Researcher: An arginine stands beside a hydrophobic patch on our target, a peptidyl-prolyl cis-trans isomerase from Chloroflexota, offering a binder both positive charge and hydrogen bonds.

The target sequence is: MVIDPAKKYVATFHTDVGDFQVELFAAQAPQTVNNFVFLAREGFYNNTTFHRVIRDFMAQGGDPTGTGTGGPGYKFADERGALSLKHDRAGILSMANAGANTNGSQFFITFGPTPHLNGKHGVFGVVTSGMDVVQSIRERDPGRAREPGTGISSIEITEQ

The starting minibinder, 79 residues long, is: QPRMTSNELIKALSKALSEVGGAEGFDELTHEEAVRLLRKYGVDPEEALRSIREDPEPFSLSPFLDSEARAAIERRLER

Backbone model:
Amino acid sequence: MVIDPAKKYVATFHTDVGDFQVELFAAQAPQTVNNFVFLAREGFYNNTTFHRVIRDFMAQGGDPTGTGTGGPGYKFADERGALSLKHDRAGILSMANAGANTNGSQFFITFGPTPHLNGKHGVFGVVTSGMDVVQSIRERDPGRAREPGTGISSIEITEQ
Amino acid sequence: QPRMTSNELIKALSKALSEVGGAEGFDELTHEEAVRLLRKYGVDPEEALRSIREDPEPFSLSPFLDSEARAAIERRLER
């Protein structure tokens, strides 16, 4: 484990459309936050994209292949604390998956409530600064798009 | 003519699932109720079935149509 769950962790996303900050719920979702912090510190998310962005719903990223099928080469179990948190507003950071216990590297950020995802996707953070930057991420359908999605140059982790 | 894009289909199916409380709620519907629900959100039931069957590895539809949701939709739309 590379985090101390008793400490505050903030992720700063450096993107093509600006920066935004996400508070990570290290106390509630220590395993999920630990995975995200580990990958961010290793540079795994460097030069990735928001490969699927659905207007008024969410922006999905965290796949270094940009295809929606990529991950870190492992999967980890759903964490009870993460599953108990709700997709109840815009700016929720949550894990993408392909069913139960298939967490890898992909995540999404909500543009509004998505309550049908509650109990199915592990919530592990919330945007605290730069929601206007998040809202400016352009819509992208990976089955139709000819250009890469909005870029994430890096995700910087700050411990407090 | 234009079929629904992958994004449009995901968004419409997600709204339908949200209205009924997810895969579990959808699985409680009769066939006719499921068809009516999908059409409310602009989804052609045959197109939904085709998309689910032609894209059987749901990560391309994740996080919104996991294997449980896909199975529930398929079960309720089949007669």

How do they meet?

Modeller: That arginine, target Arg52, meets Ser6, Asn7 and Ile10 on the binder's first helix. A binder loop places Phe64 against target Phe57, Met58 and Leu117. All structures and binding effects here are computed, not measured. Each step mutates the parent, meaning the best design so far.

Researcher: What does S6A/S14A do?

Modeller: It is expected to hurt. In the parent's first helix, Ser6 hydrogen-bonds to target Arg52, and Ser14 rests against target Phe57 and His116. Losing the hydroxyls may matter, but the variant cannot be placed reliably, so its contacts are unknown.

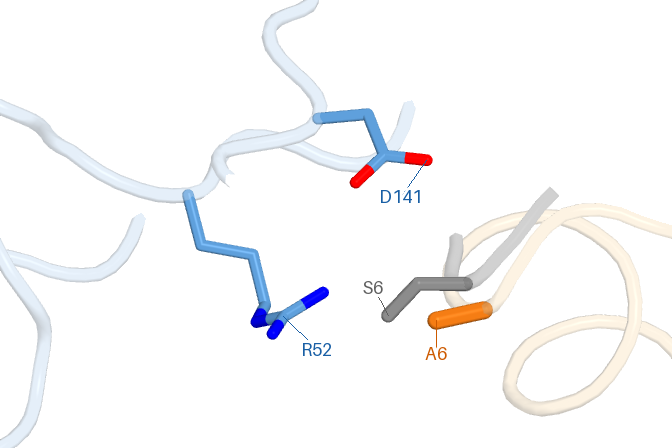
S6A is shown near target Arg52 and Asp141, with the old side chain gray, the new one orange and target residues blue. Dashes in these pictures mark polar contacts in a single prediction; the description keeps to bonds found in a majority of the models.

Researcher: And S6E/F59M?

Modeller: Predicted affinity is essentially unchanged, so the parent stays. Binder Glu6 forms a salt bridge with target Arg52 but approaches the negative target Asp141, effects that may cancel. In the binder loop, Met59 keeps phenylalanine's contacts with target Asn97 and Ala98, trading Gly68 and Gln106 for Ala96.

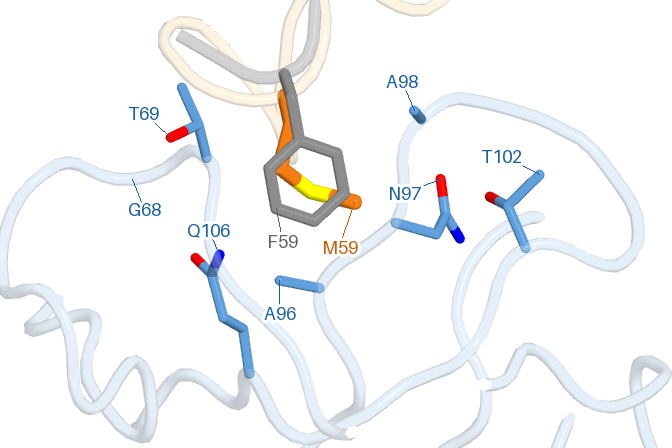
F59M is shown with target Gly68, Ala96, Asn97, Ala98 and Gln106.

Researcher: What about S18R/P63W?

Modeller: The pair is computed to be unfavorable. Binder Ser18 only grazes target Pro115 and His116, while the loop's Pro63 sits against target Ala96 and makes a backbone hydrogen bond to target His121. Larger side chains might not fit, though there is no dependable pose to show it.

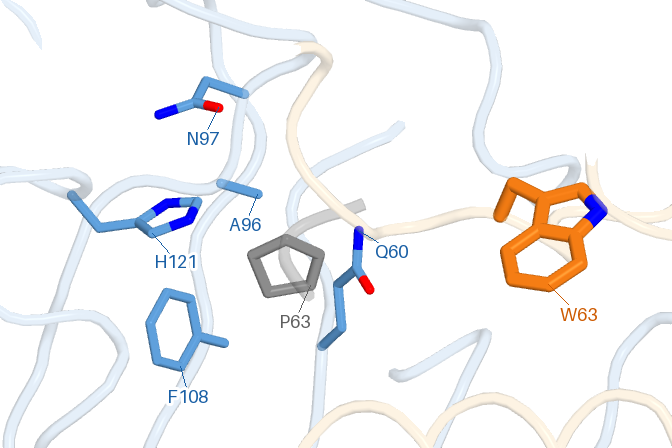
P63W is overlaid on the parent's pose near target Ala96, Phe108 and His121.

Researcher: How does T5R/N7L fare?

Modeller: Predicted affinity decreases sharply, and the variant's placement is uncertain. Binder Asn7 hydrogen-bonds to target Arg52 and the backbone of target Val53 and Arg140, which leucine's side chain cannot do. Binder Thr5 lies against target Arg144, where another arginine could be repelled. Either mutation could be responsible.

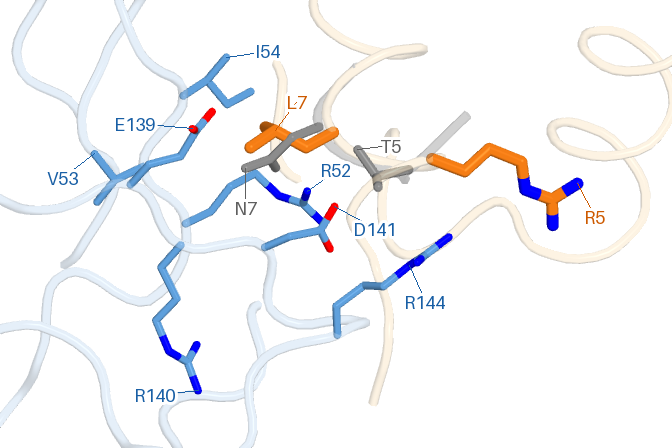
T5R/N7L is overlaid on the parent's pose near target Arg52, Val53, Arg140 and Arg144.

Researcher: What happens with K15A/E74L?

Modeller: This step is computed to be neutral and is not kept. Binder positions 15 and 74, in the first and fifth helices, make no lasting target contact before or after.

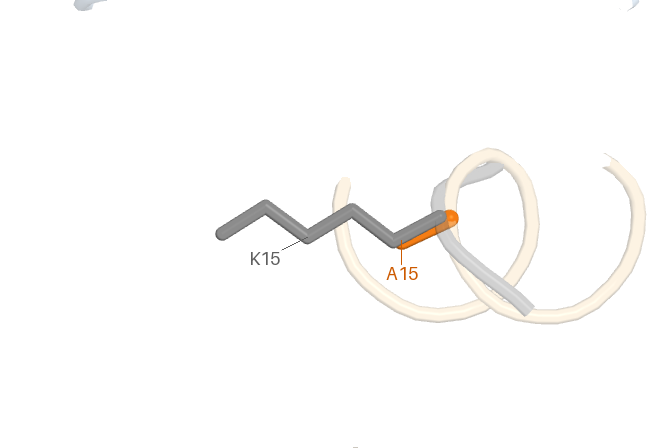
K15A is shown with no target residue close enough to draw.

Researcher: And S18D/A69T?

Modeller: It is predicted to stabilize the complex and becomes the parent. Where serine hardly reached, binder Asp18 settles against target Pro115 and His116, hydrogen-bonding to the histidine's side chain and backbone. Binder Thr69, in the fifth helix, newly brushes target Lys120. The carboxylate's bonds seem the likelier benefit, although the mutations arrive together and binder Phe59 loses some packing.

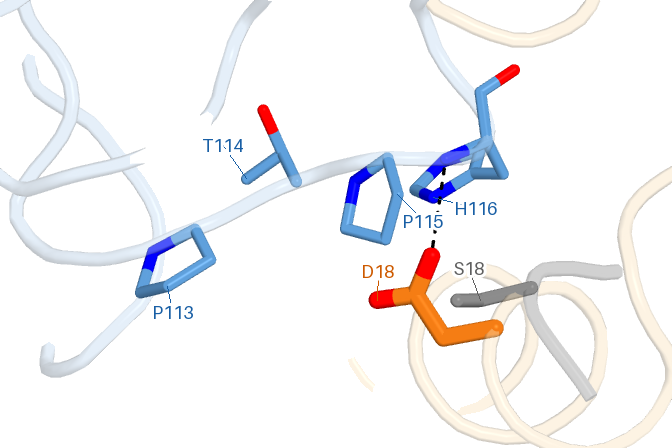
S18D is shown with target Pro113, Thr114, Pro115 and His116.

Researcher: What does K15R/L65I do?

Modeller: Predicted affinity increases, and both mutations carry forward. Neither old residue has a steady target partner. Now binder Arg15 grazes target Asp56, and the loop's Ile65 grazes target His116. Charge attraction may contribute, but such light contacts explain little.

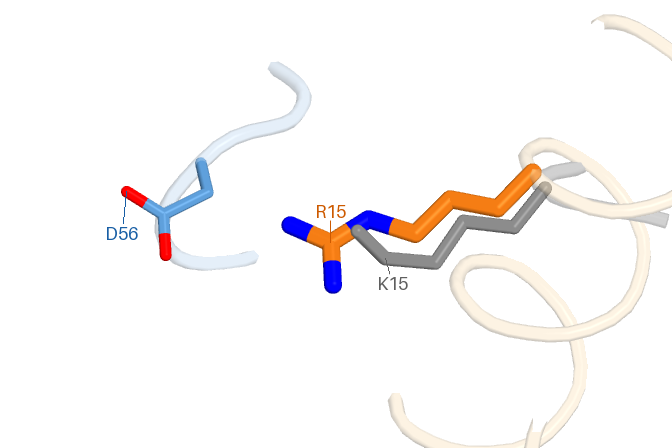
K15R is shown with target Asp56.

Researcher: How about E46D/S62D?

Modeller: That is expected to hurt. Binder position 46, in the fourth helix, stays out of contact. In the loop, Asp62 skims target Asn97 as serine did, and also target Ala98. These contacts do not account for the loss.

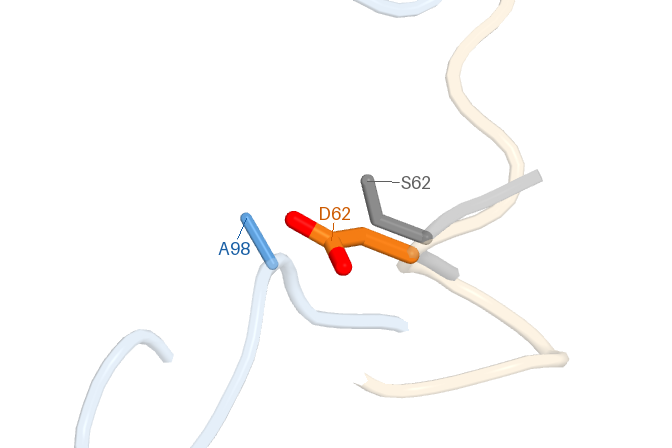
S62D is shown with target Ala98.

Researcher: What comes of D18S/P58A?

Modeller: It is predicted to destabilize the complex substantially. Returning binder position 18 to serine removes the hydrogen bonds to target His116 and the close packing along target Thr114 to His116. In the binder loop, Ala58 loses proline's contact with target Thr69. This supports a role for Asp18, though losing proline's rigidity may also count.

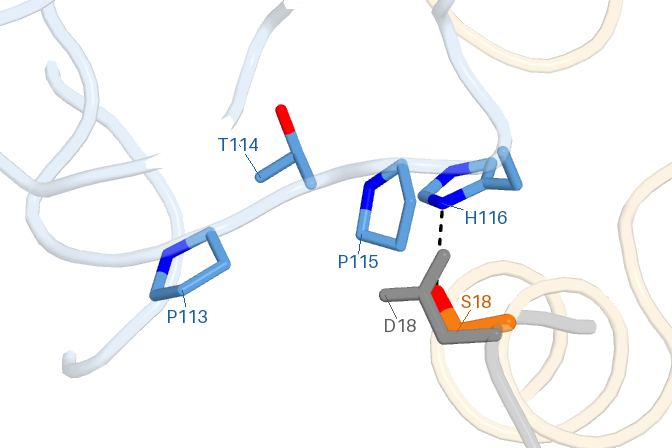
D18S is shown with target Pro113, Thr114, Pro115 and His116.

Researcher: And K11W/T69Y?

Modeller: Predicted affinity decreases. Lys11, in the binder's first helix, forms a salt bridge with target Asp56 and a hydrogen bond to the backbone of target Arg55. Tryptophan gives up both while lying against target Ile54, Asp56 and Phe57, plausibly a poor exchange. Binder Tyr69 also loses threonine's light touch on target Lys120.

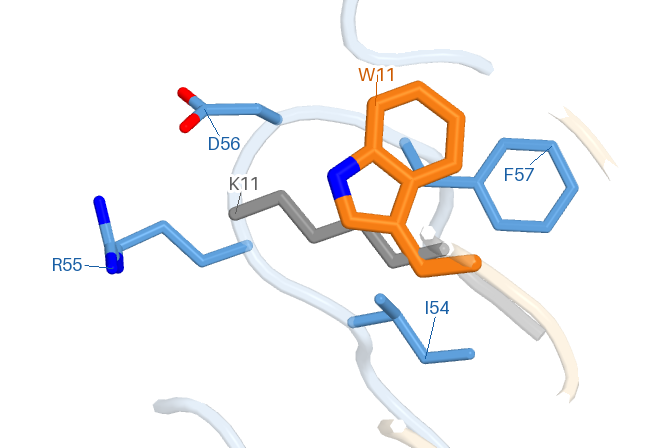
K11W is shown with target Ile54, Arg55, Asp56 and Phe57.

Researcher: What about D55E/F59Y?

Modeller: This step is computed to be unfavorable. In this parent, binder Phe59 lies against target Pro142 and Gly143, whereas tyrosine meets target Thr69. The added hydroxyl may favor a different loop placement. Binder position 55 has no steady contact either way, but its effect cannot be separated.

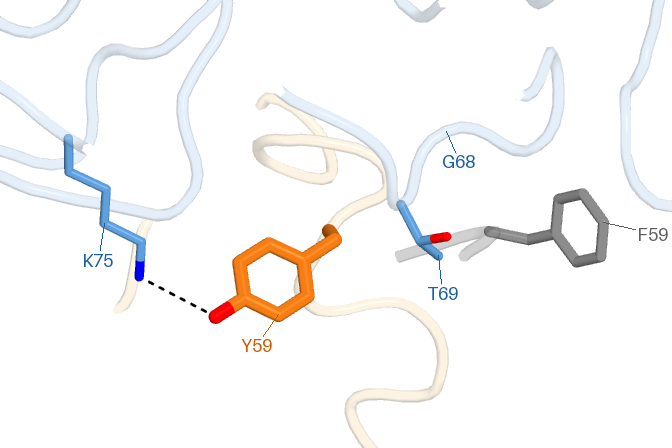
F59Y is shown near target Gly68, Thr69 and Lys75, with the parent overlaid on the new pose.

Researcher: How does R15K/F64L fare?

Modeller: It is expected to hurt badly. Binder Phe64 fills a pocket formed by target Phe57, Met58, Gln60, Phe108 and Leu117. Leucine reaches only Phe57 and Met58, suggesting that a smaller hydrophobic side chain underfills it. The binder also loses Arg15's brush with target Asp56 and Asp66's packing against target Lys120, so the pocket may not explain everything.

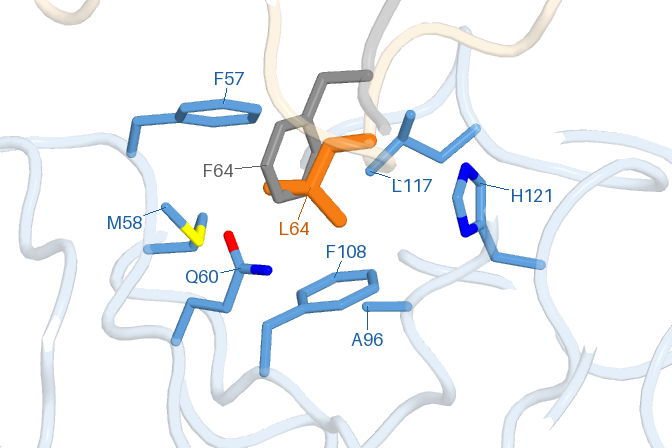
F64L is shown with target Phe57, Met58, Gln60, Phe108 and Leu117.

Researcher: What does S67A/R76A do?

Modeller: The pair is computed to be favorable and joins the parent. Both positions are in the binder's fifth helix, without steady target contact before or after. Elsewhere, binder Ser6 gains a hydrogen bond to target Asp141. Alanine might steady the helix, but no direct contact explains the gain.

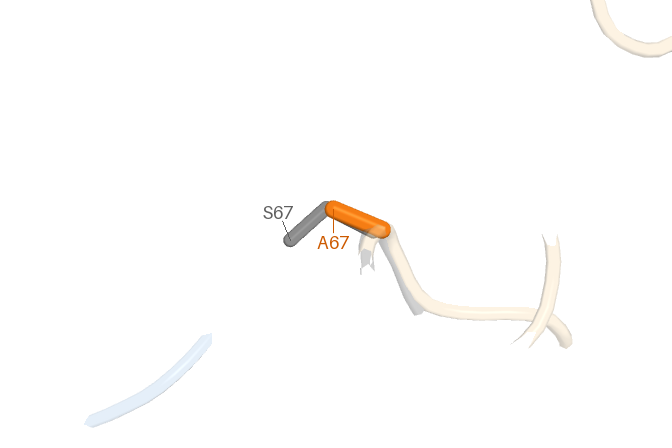
S67A is shown with no target residue close enough to draw.

Researcher: And I10T/L61A?

Modeller: Predicted affinity decreases. Binder Ile10 nestles against target Arg52, Ile54 and Phe57, and the smaller threonine loses the arginine. The loop's Ala61 gains a backbone hydrogen bond with target Gly68, but binder Ser6 and Asn7 lose bonds to target Asp141, and binder Pro63 loses its bond to target His121.

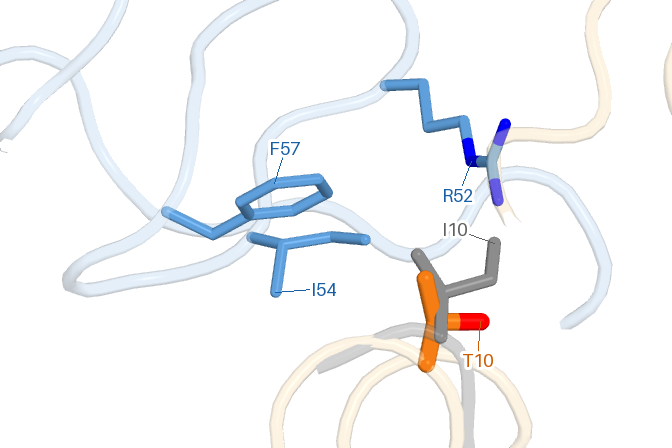
I10T is shown with target Arg52, Ile54 and Phe57.

Researcher: What about I10T/I52L?

Modeller: This is computed to be strongly unfavorable. Binder Thr10 hydrogen-bonds to target Arg52 but retains packing only with target Ile54, and the same bonds to target Asp141 disappear. Binder position 52, in the fourth helix, has no steady target contact, leaving the size of the drop unexplained.

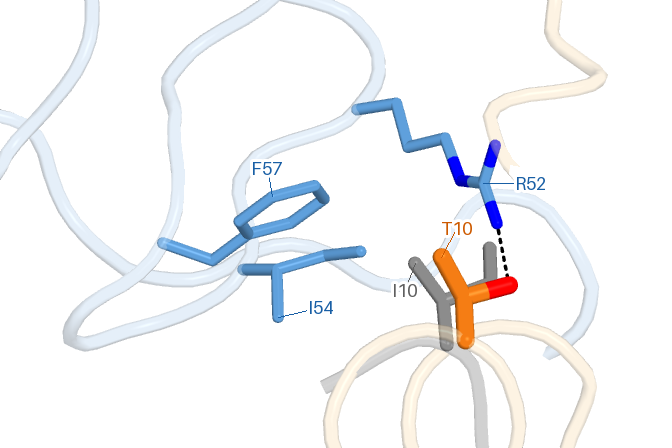
Target Arg52, Ile54 and Phe57 are drawn around I10T.

Researcher: And I10T/R53K?

Modeller: It is predicted to destabilize the complex. Binder Thr10 again trades packing against target Arg52 and Phe57 for a hydrogen bond to that arginine, and the same Asp141 bonds go. Binder position 53, also in the fourth helix, stays off the interface.

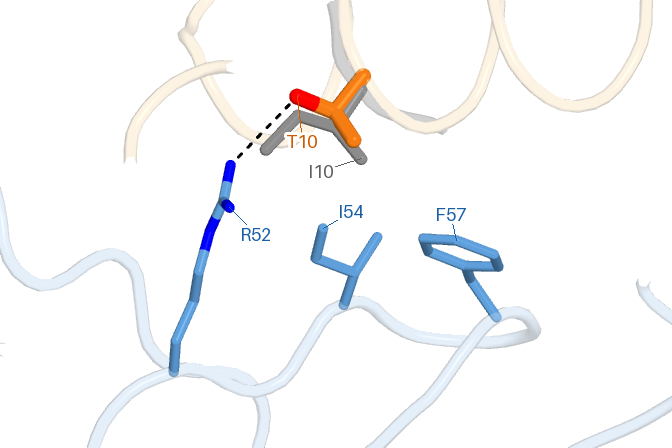
I10T is drawn beside target Arg52, Ile54 and Phe57.

Researcher: What happens with P2R/I10T?

Modeller: It is expected to hurt. Binder position 2 makes no lasting contact. Binder Thr10 keeps target Ile54 and Phe57 and hydrogen-bonds to target Arg52, yet Ser6 and Asn7 again lose bonds to target Asp141. I10T never appears alone, but its recurring losses suggest that isoleucine's bulk seats the helix for those neighboring bonds.

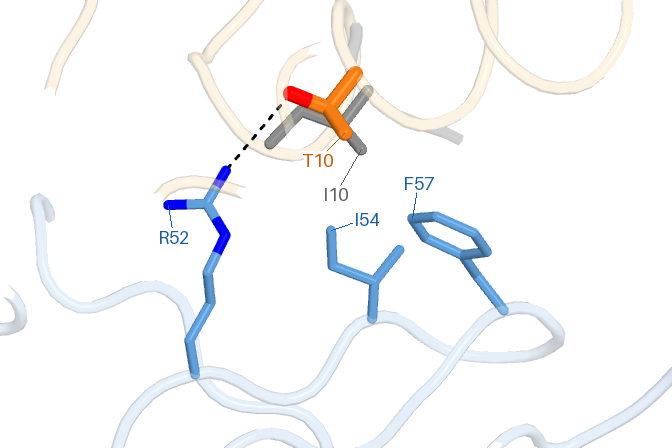
The close-up shows I10T with target Arg52, Ile54 and Phe57.

Researcher: How about N7E/F59L?

Modeller: Predicted affinity decreases steeply. Binder Glu7 gains a salt bridge with target Arg52, but forfeits asparagine's bonds to the target backbone and brings negative charge near target Asp141. Binder Ser6 and Ile10 lose their hold on that arginine too. Binder Leu59, like phenylalanine in this parent, only skims the surface.

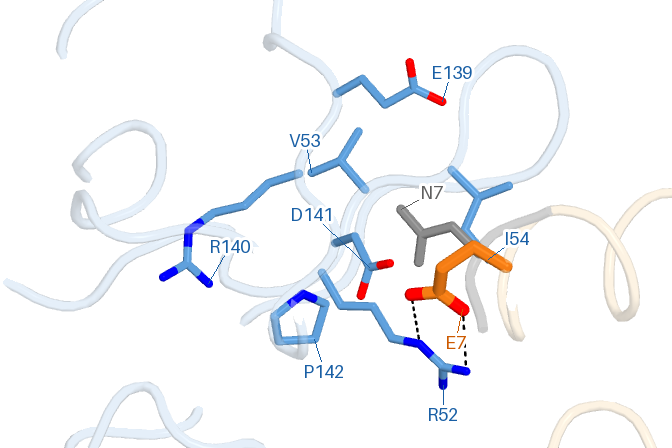
N7E is shown with target Arg52, Val53, Arg140 and Asp141.

Researcher: And N7E/F59T?

Modeller: It is predicted to destabilize the complex greatly. Binder Glu7 again sits near target Asp141, now without the salt bridge, while binder Thr59 just brushes target Thr69. Position 59 changes in both steps, but a shared explanation is that glutamate, like leucine earlier, lacks asparagine's ability to both donate and accept side-chain hydrogen bonds.

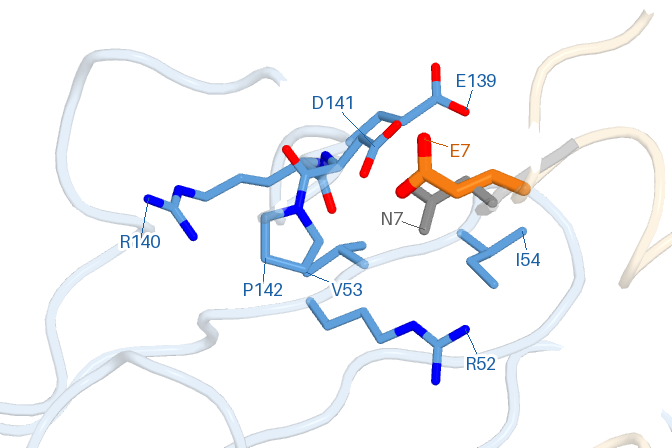
Target Arg52, Val53, Arg140 and Asp141 are drawn around N7E.

Researcher: Which design comes out best?

Modeller: The one carrying K15R/S18D/L65I/S67A/A69T/R76A, which is computed to be far more favorable than the start and has a confidently predicted interface.

Its sequence is: QPRMTSNELIKALSRALDEVGGAEGFDELTHEEAVRLLRKYGVDPEEALRSIREDPEPFSLSPFIDAETRAAIERALER

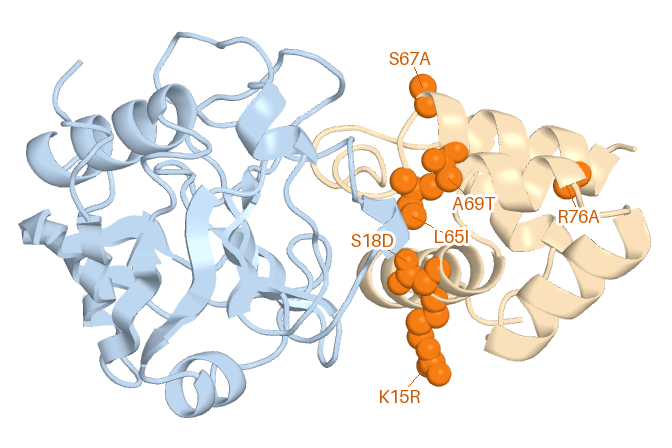
The whole final complex is shown with the target pale blue, the binder pale orange and side chains that differ from the start as orange spheres.

Researcher: What does this target want from a binder?

Modeller: Since mutations come in pairs, individual preferences are inferences. On the binder's first helix, the predictions favor an amide at Asn7, bonding to target Arg52 and the nearby backbone, and a hydrophobic Ile10 against target Arg52, Ile54 and Phe57. Binder position 6 suits a polar partner for that arginine, with serine retained and glutamate apparently tolerated. Farther along, they favor a positive Lys11 facing target Asp56 and a hydrogen-bond acceptor, Asp18, at target His116.

In the binder loop, they favor aromatic Phe64 filling the pocket, with Pro58 against target Thr69 and Pro63 bonding through its backbone to target His121. The binder's acidic Asp66 and Glu68 pair with target Lys120, though neither is varied.

The predictions argue against leucine or glutamate at binder position 7, threonine at 10, tryptophan at 11 and leucine at 64. Around target Arg52 especially, a new salt bridge or hydrogen bond is not expected to help when it costs the packing and bonds around it.